User: The target is a DNA alkylation repair protein from Rothia nasimurium.

Target sequence: MKPWLRRPIPPMPPPMAAYMRDQFPFLGIKTPQCRELIKPLLAEARVDVKTQGIDRSFVEVCWQAPEREFQYAALDYLHALRRYLEPEDIDWLRDLIEEKSWWDTVDRLDTMVGEILWRNPNDDLMLAWAQDANMWVRRVAI

Starting minibinder: MSLSLERYIYLKVGYAFALRLKKVLKRRGKTEAAEKVQKILDRIDEMMEKDDEDSYDVLKEIMEELFEIAKQ

The predicted pose of the binder on its target:
Amino acid sequence: MKPWLRRPIPPMPPPMAAYMRDQFPFLGIKTPQCRELIKPLLAEARVDVKTQGIDRSFVEVCWQAPEREFQYAALDYLHALRRYLEPEDIDWLRDLIEEKSWWDTVDRLDTMVGEILWRNPNDDLMLAWAQDANMWVRRVAI
Amino acid sequence: MSLSLERYIYLKVGYAFALRLKKVLKRRGKTEAAEKVQKILDRIDEMMEKDDEDSYDVLKEIMEELFEIAKQ
């Protein structure tokens, strides 16, 4: 592992977001082009997940990127591997729900939590989430 | 976020995609394409070691190169 991959990320100042917001959609990262790169990565992930589990580092790097298309790529990854999500992933998915929250990401993460709970019912957890301080966590519990 | 922090995040994202594409290409026996991706990984490594003020286009350039390689 490269040492710089583990460097802590300081708090993000807002002016940088304005300069970066259009770089992916315009020139190389339109939805069809993203899918051409993502498709082979997802196919490989379906092989690897059986021995290595969900690649949380990939999802987390995608969540750190400013452009929304990277969160969508992470969600496509999780959707493709949703059968391999386990109950211990729920707290991690909650972290994603609470970060960069909006309807587009939270509704998709809702389906990921639902997939886990369909296989592993947990009424106590959902009752706790229904009373959470974060509105997006409460939304998932409904 | 400062320019150097955004640059660091973008290089980290590009590296993550490049590393995984290289694994795909090697498993598929596409040795020449995997070597092209290795050059991109090496370039990102060099950029991480330098305190350059690269343009915000660096991630776009990296991703476009990966898209072209993945199409092969």

Reply: All structures and binding changes discussed here are computational predictions, not experimental observations.

User: The binder's Glu6, in helix 1, grazes the target's Pro66. What does E6D do?

Reply: Computed binding is essentially unchanged. The shorter Asp6 has no steady target contact, so that light touch probably contributes little.

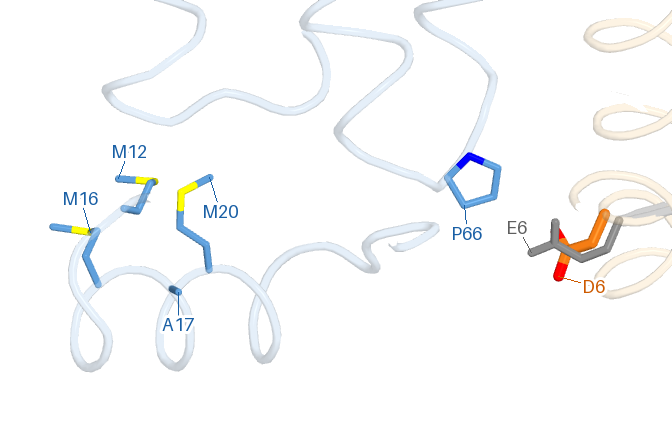
E6D near the target's Pro66, with the old side chain gray, the new one orange and target residues blue. Each close-up shows one of several predicted models, with close polar atoms joined by dashes; the text goes by what most predictions agree on, which may be fewer bonds.

User: The binder's Ile9 rests against the target's Ile9 and Gln64, while its Ile44, in helix 2, brushes the target's Trp4. What about I9G with I44A?

Reply: The variant ranks about level with the baseline. Both smaller residues lose contact, while the binder's Leu21 gains the target's Leu41. Neither isoleucine seems essential.

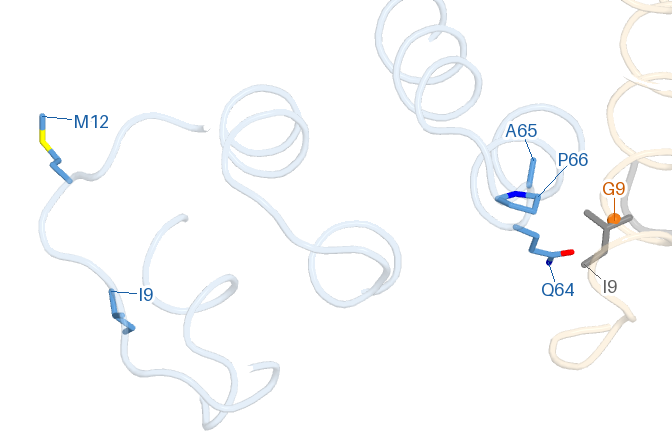
I9G with the target's Ile9, Gln64 and Ala65.

User: Arg27, in binder helix 1, forms salt bridges with the target's Glu44 and Asp48. How does R27Q fare?

Reply: It is predicted to weaken binding. Gln27 only skims Glu44, so the likely cost is losing the charge pairing with no firm contact in its place.

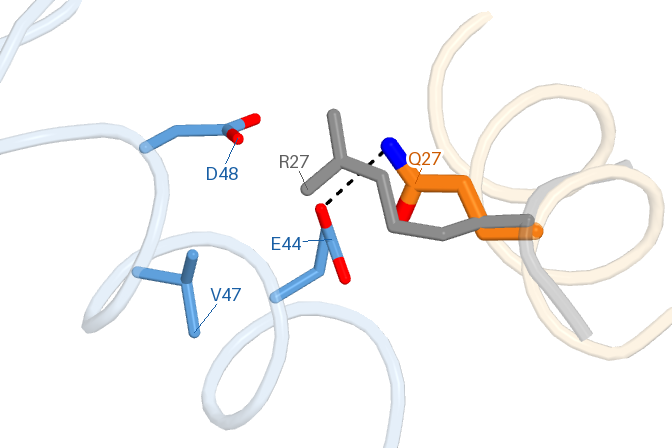
R27Q beside the target's Glu44 and Asp48.

User: Met48, in binder helix 2, lies against the target's Trp4. What happens with M48H?

Reply: Computed binding goes up, and this becomes the baseline. His48 keeps the contact, and the binder's Leu11 now reaches Trp4 too. The compact, flat imidazole may fit the tryptophan ring better than a flexible methionine.

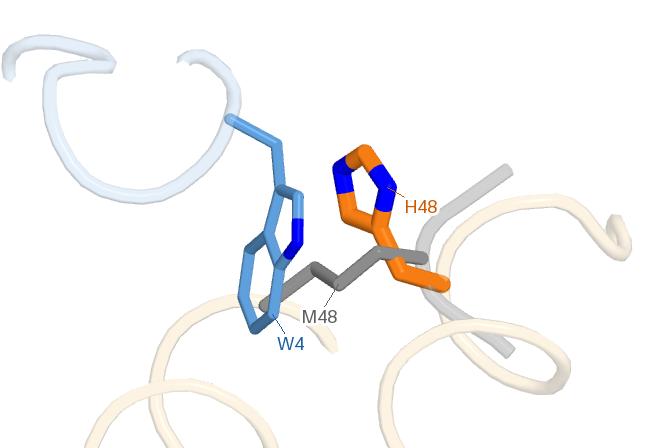
M48H next to the target's Trp4.

User: Tyr56, in binder helix 3, has no steady partner on the target. What about Y56R?

Reply: The ranking hardly moves, so the baseline stays. Arg56 hydrogen-bonds to the backbone of the target's Phe26, touches Leu27 and forms a salt bridge with Glu67. Losses elsewhere, including the binder's Lys12 hydrogen bond to the target's Gln64, may offset these gains.

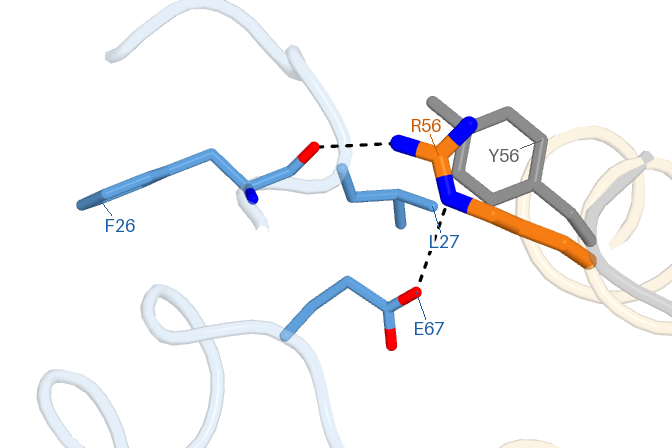
Y56R with the target's Phe26, Leu27 and Glu67.

User: The binder's His48 meets the target's Trp4, and its Met63, in helix 3, meets the target's Phe70. What if H48Y and M63I come together?

Reply: The variant ranks far worse and is dropped. Ile63 still touches Phe70, but Tyr48 leaves Trp4, and the binder's Tyr8 loses its packing against the target's Trp4 and Arg7. Tyrosine may be too large here, though the substitutions cannot be judged separately.

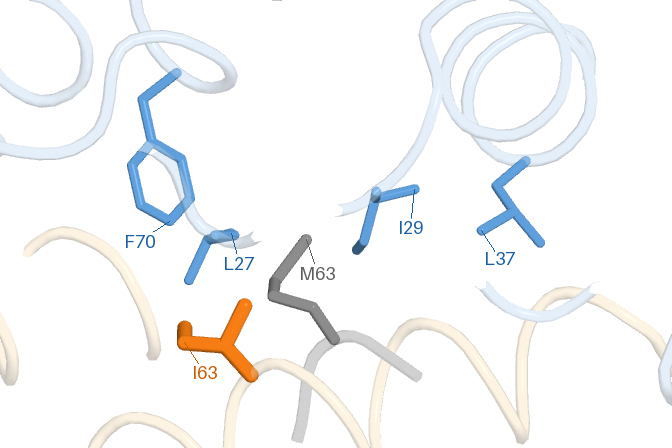
M63I among the target's Leu27, Ile29, Leu37 and Phe70.

User: In binder helix 1, Leu5 contacts the target's Ile9 and Pro10, and Arg27 pairs with its Glu44 and Asp48. What do L5T and R27Y do?

Reply: Together they are expected to hurt binding, so neither is kept. Both new residues lack steady contacts, and the binder's Tyr8 loses its hydrogen bond to the target's Arg7 backbone. Removing arginine without a replacement contact echoes R27Q, but L5T could contribute.

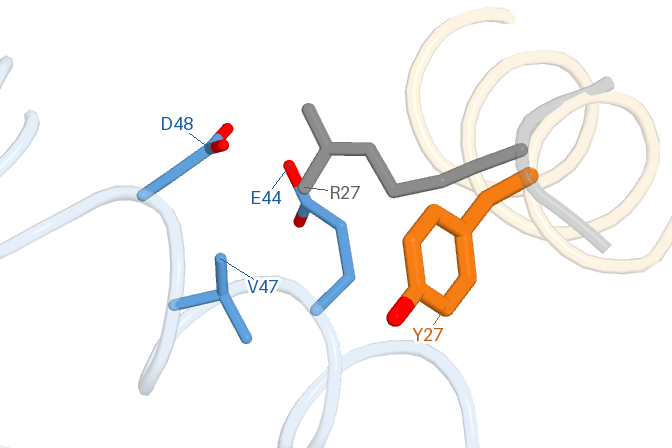
R27Y near the target's Glu44 and Asp48.

User: Phe67, in binder helix 3, sits against the target's Ile29, Gln33, Cys34 and Leu37. How does F67I compare?

Reply: It is predicted to strengthen binding and is carried forward. Ile67 gives up Cys34 but keeps the others, while the binder's Met63 gains the target's Leu27. A smaller hydrophobic side chain may let the helix settle more comfortably on this patch.

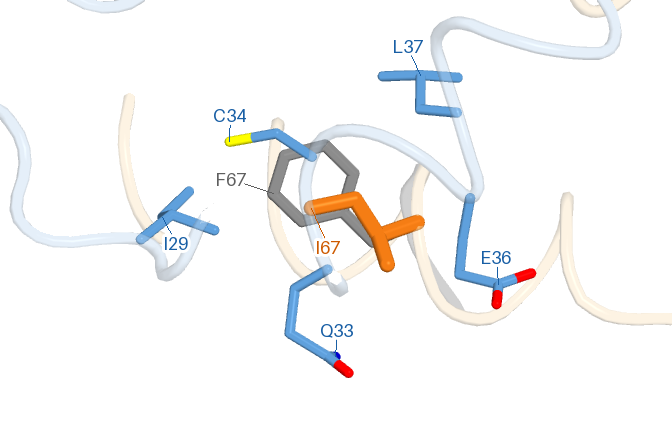
F67I with the target's Ile29, Gln33, Cys34 and Leu37.

User: Tyr10, in binder helix 1, touches the target's Pro66 and hydrogen-bonds to Glu67. The binder's Tyr56 now contacts that glutamate too, along with Leu27 and the Phe26 backbone. What about Y10R with Y56R?

Reply: This pair ranks better, and both join the baseline. Arg10 stays against Pro66 and forms a salt bridge with Glu67, while Arg56 only grazes its neighbors. The new charge pair is a plausible cause, especially as Y56R made little difference earlier, but Y10R is not tested alone.

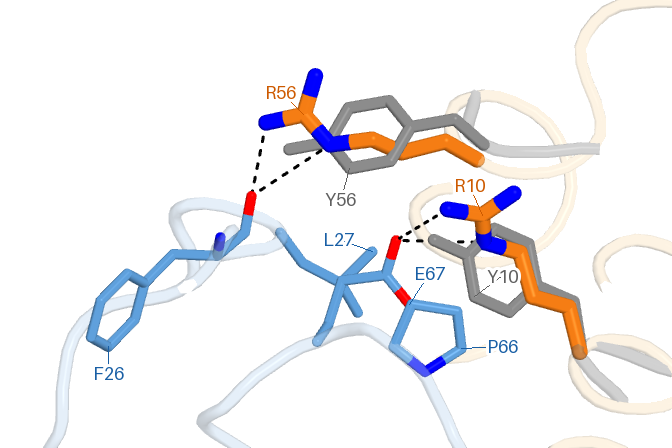
Y10R and Y56R near the target's Phe26, Leu27, Pro66 and Glu67, with the old binder laid onto the new pose.

User: The binder's Ile44 now lies against the target's Trp4. Does I44M change anything?

Reply: Computed binding holds steady, and isoleucine stays. Met44 makes only glancing contact with Trp4, suggesting that close packing from this position is optional.

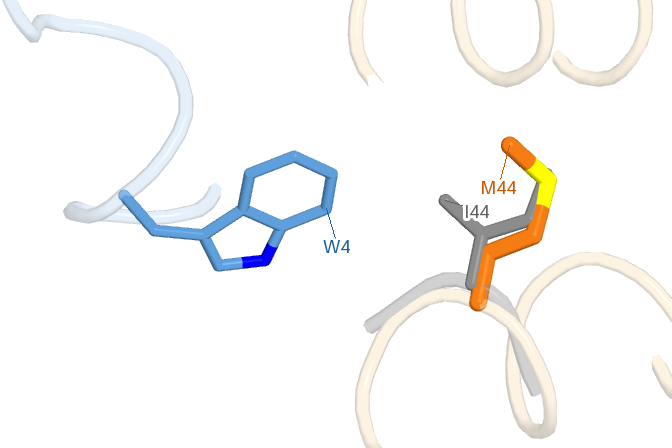
I44M beside the target's Trp4.

User: Arg20, in binder helix 1, forms a salt bridge with the target's Asp55 and touches Phe58. Lys71, in binder helix 3, touches the target's Glu36. What about R20M with K71M?

Reply: They are expected neither to help nor to hurt, and are not kept. Met20 contacts Leu41 and Phe58, and Met71 still meets Glu36. Hydrophobic packing may make up for the lost salt bridge.

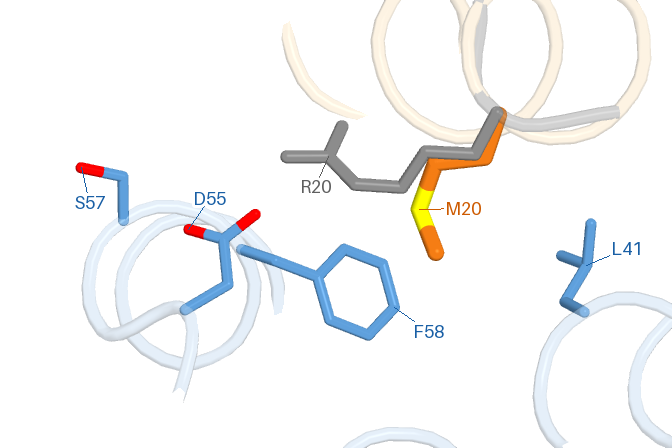
R20M with the target's Leu41, Asp55 and Phe58.

User: Phe17, in binder helix 1, nestles among the target's Leu37, Ile38, Leu41, Phe58, Cys62 and Phe70. What does F17L do?

Reply: It ranks about the same, leaving the baseline in place. Leu17 retains only Phe58 and Phe70, but the binder's Arg20 gains the target's Leu41, and its Met63 gains Ile29 and Leu37. Leucine probably fills enough of this hydrophobic pocket for neighbors to compensate.

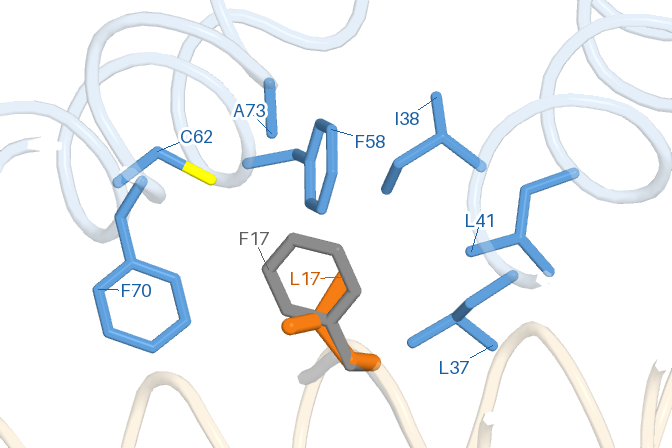
F17L among the target's Leu37, Leu41, Phe58 and Phe70.

User: The binder's Arg28, in helix 1, lightly touches the target's Pro40 and Ala43. What if R28E reverses its charge?

Reply: Predicted binding stays much the same, so arginine remains. Glu28 has no steady contact, and the position is probably too peripheral for its charge to matter.

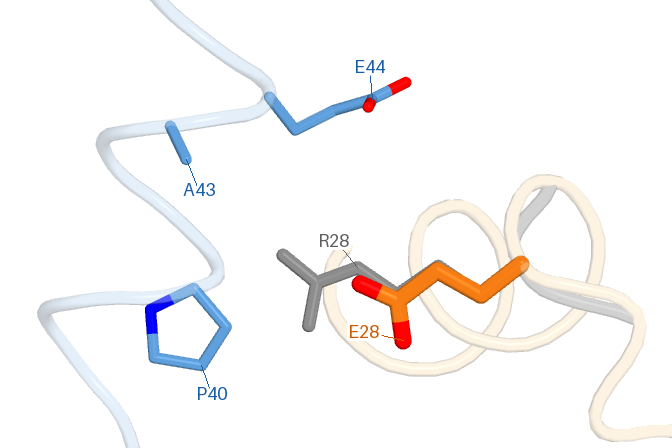
R28E near the target's Pro40, Ala43 and Glu44.

User: The binder's Glu6 now rests on the target's Pro66, and its Arg27 still bridges the target's Glu44 and Asp48. How do E6D and R27N fare?

Reply: There is no clear change in ranking, and neither is adopted. Asp6 keeps the Pro66 contact, while Asn27 trades the salt bridges for a hydrogen bond to Glu44. That bond, which glutamine and tyrosine lack, may be why this variant holds up, although the baseline also differs.

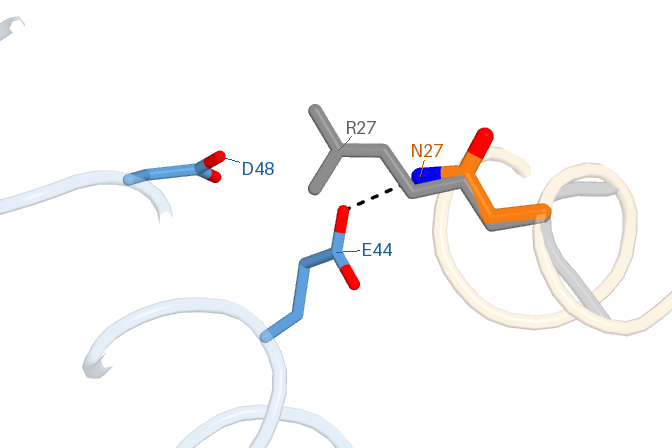
R27N beside the target's Glu44 and Asp48.

User: The binder's Ile9 contacts the target's Ile9, Gln64 and Ala65. Lys60, in binder helix 3, touches the target's Leu27 and Ile29 and hydrogen-bonds to the Leu27 backbone. What about I9W with K60R?

Reply: Computed binding barely shifts, so the baseline stands. Trp9 lies against Val61 and Gln64, and Arg60 preserves the backbone bond and the Ile29 contact. With glycine also tolerated in an earlier pair, binder position 9 seems permissive about size.

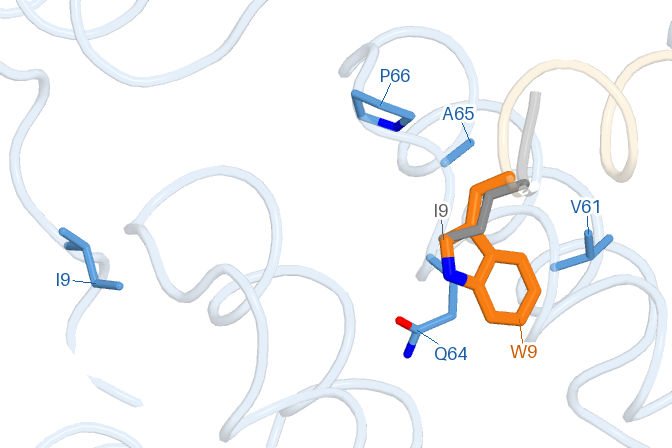
I9W with the target's Ile9, Val61, Gln64 and Ala65.

User: The binder's Phe17 occupies the pocket lined by the target's Leu37, Phe58, Phe70 and their neighbors. What happens with F17A?

Reply: Computed binding goes down sharply, and phenylalanine stays. Ala17 makes no steady contact, and the binder's Lys60 and Glu64 lose their respective links to the target's Leu27 backbone and Ile29. Unlike leucine, alanine probably leaves the pocket empty, loosening the nearby interface.

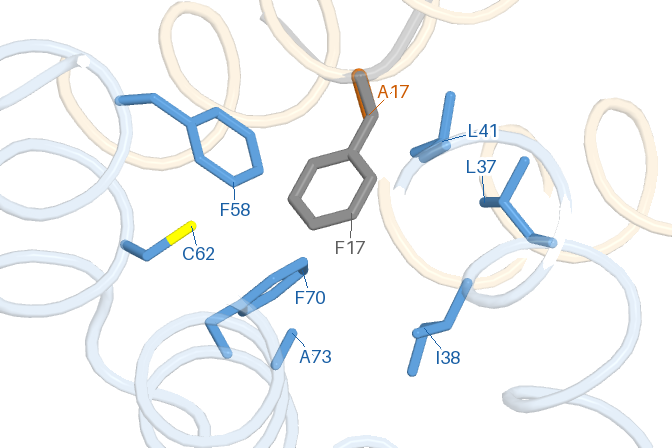
F17A among the target's Leu37, Leu41, Phe58 and Phe70.

User: The binder's Leu5 touches the target's Pro10. What does L5D do?

Reply: It ranks on a par with the baseline and is not kept. Asp5 has no steady contact, so the Pro10 interaction looks dispensable. That points toward R27Y as the likelier problem in the earlier pairing with L5T.

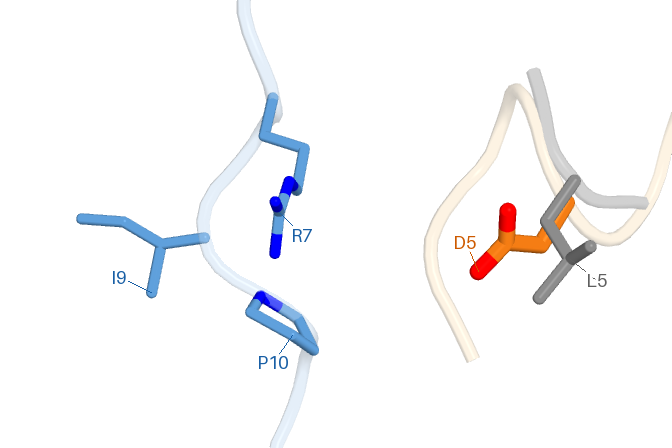
L5D near the target's Arg7, Ile9 and Pro10.

User: Which design is best overall?

Reply: The one carrying Y10R, M48H, Y56R and F67I. It ranks far better than the start, and its interface is predicted with confidence.

Final sequence: MSLSLERYIRLKVGYAFALRLKKVLKRRGKTEAAEKVQKILDRIDEMHEKDDEDSRDVLKEIMEELIEIAKQ

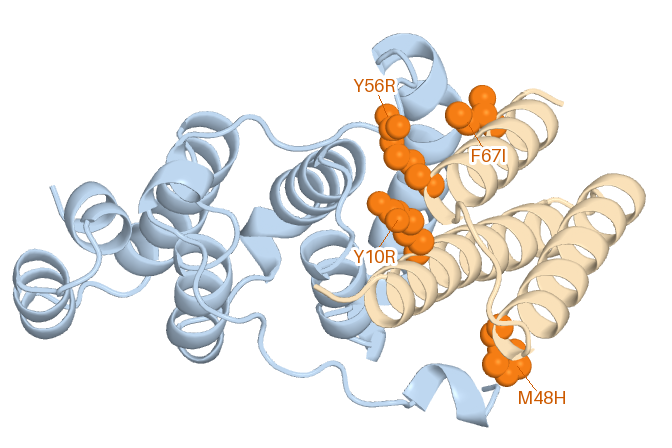
The whole final complex, with the target pale blue, the binder pale orange and side chains that differ from the start as orange spheres.

User: What does this target want from a binder?

Reply: The predictions favor a substantial hydrophobic side chain at binder position 17, phenylalanine or leucine, in the pocket by the target's Phe58 and Phe70. They prefer isoleucine to phenylalanine at binder position 67, against the target's Ile29 and Leu37. Around the target's Trp4, they favor histidine at binder position 48, with the binder's Tyr8, Leu11 and Tyr15 also in contact.

The target's acidic residues appear to want polar partners. Arginine at binder position 27 suits Glu44 and Asp48, with hydrogen-bonding asparagine a possible alternative. Arginine at binder position 10 suits Glu67, though its predicted benefit comes paired with Arg56. Binder positions 5, 6, 9, 28 and 44 look tolerant.

The predictions argue against alanine at binder position 17, against glutamine and probably tyrosine at 27, and against combining Tyr48 with Ile63.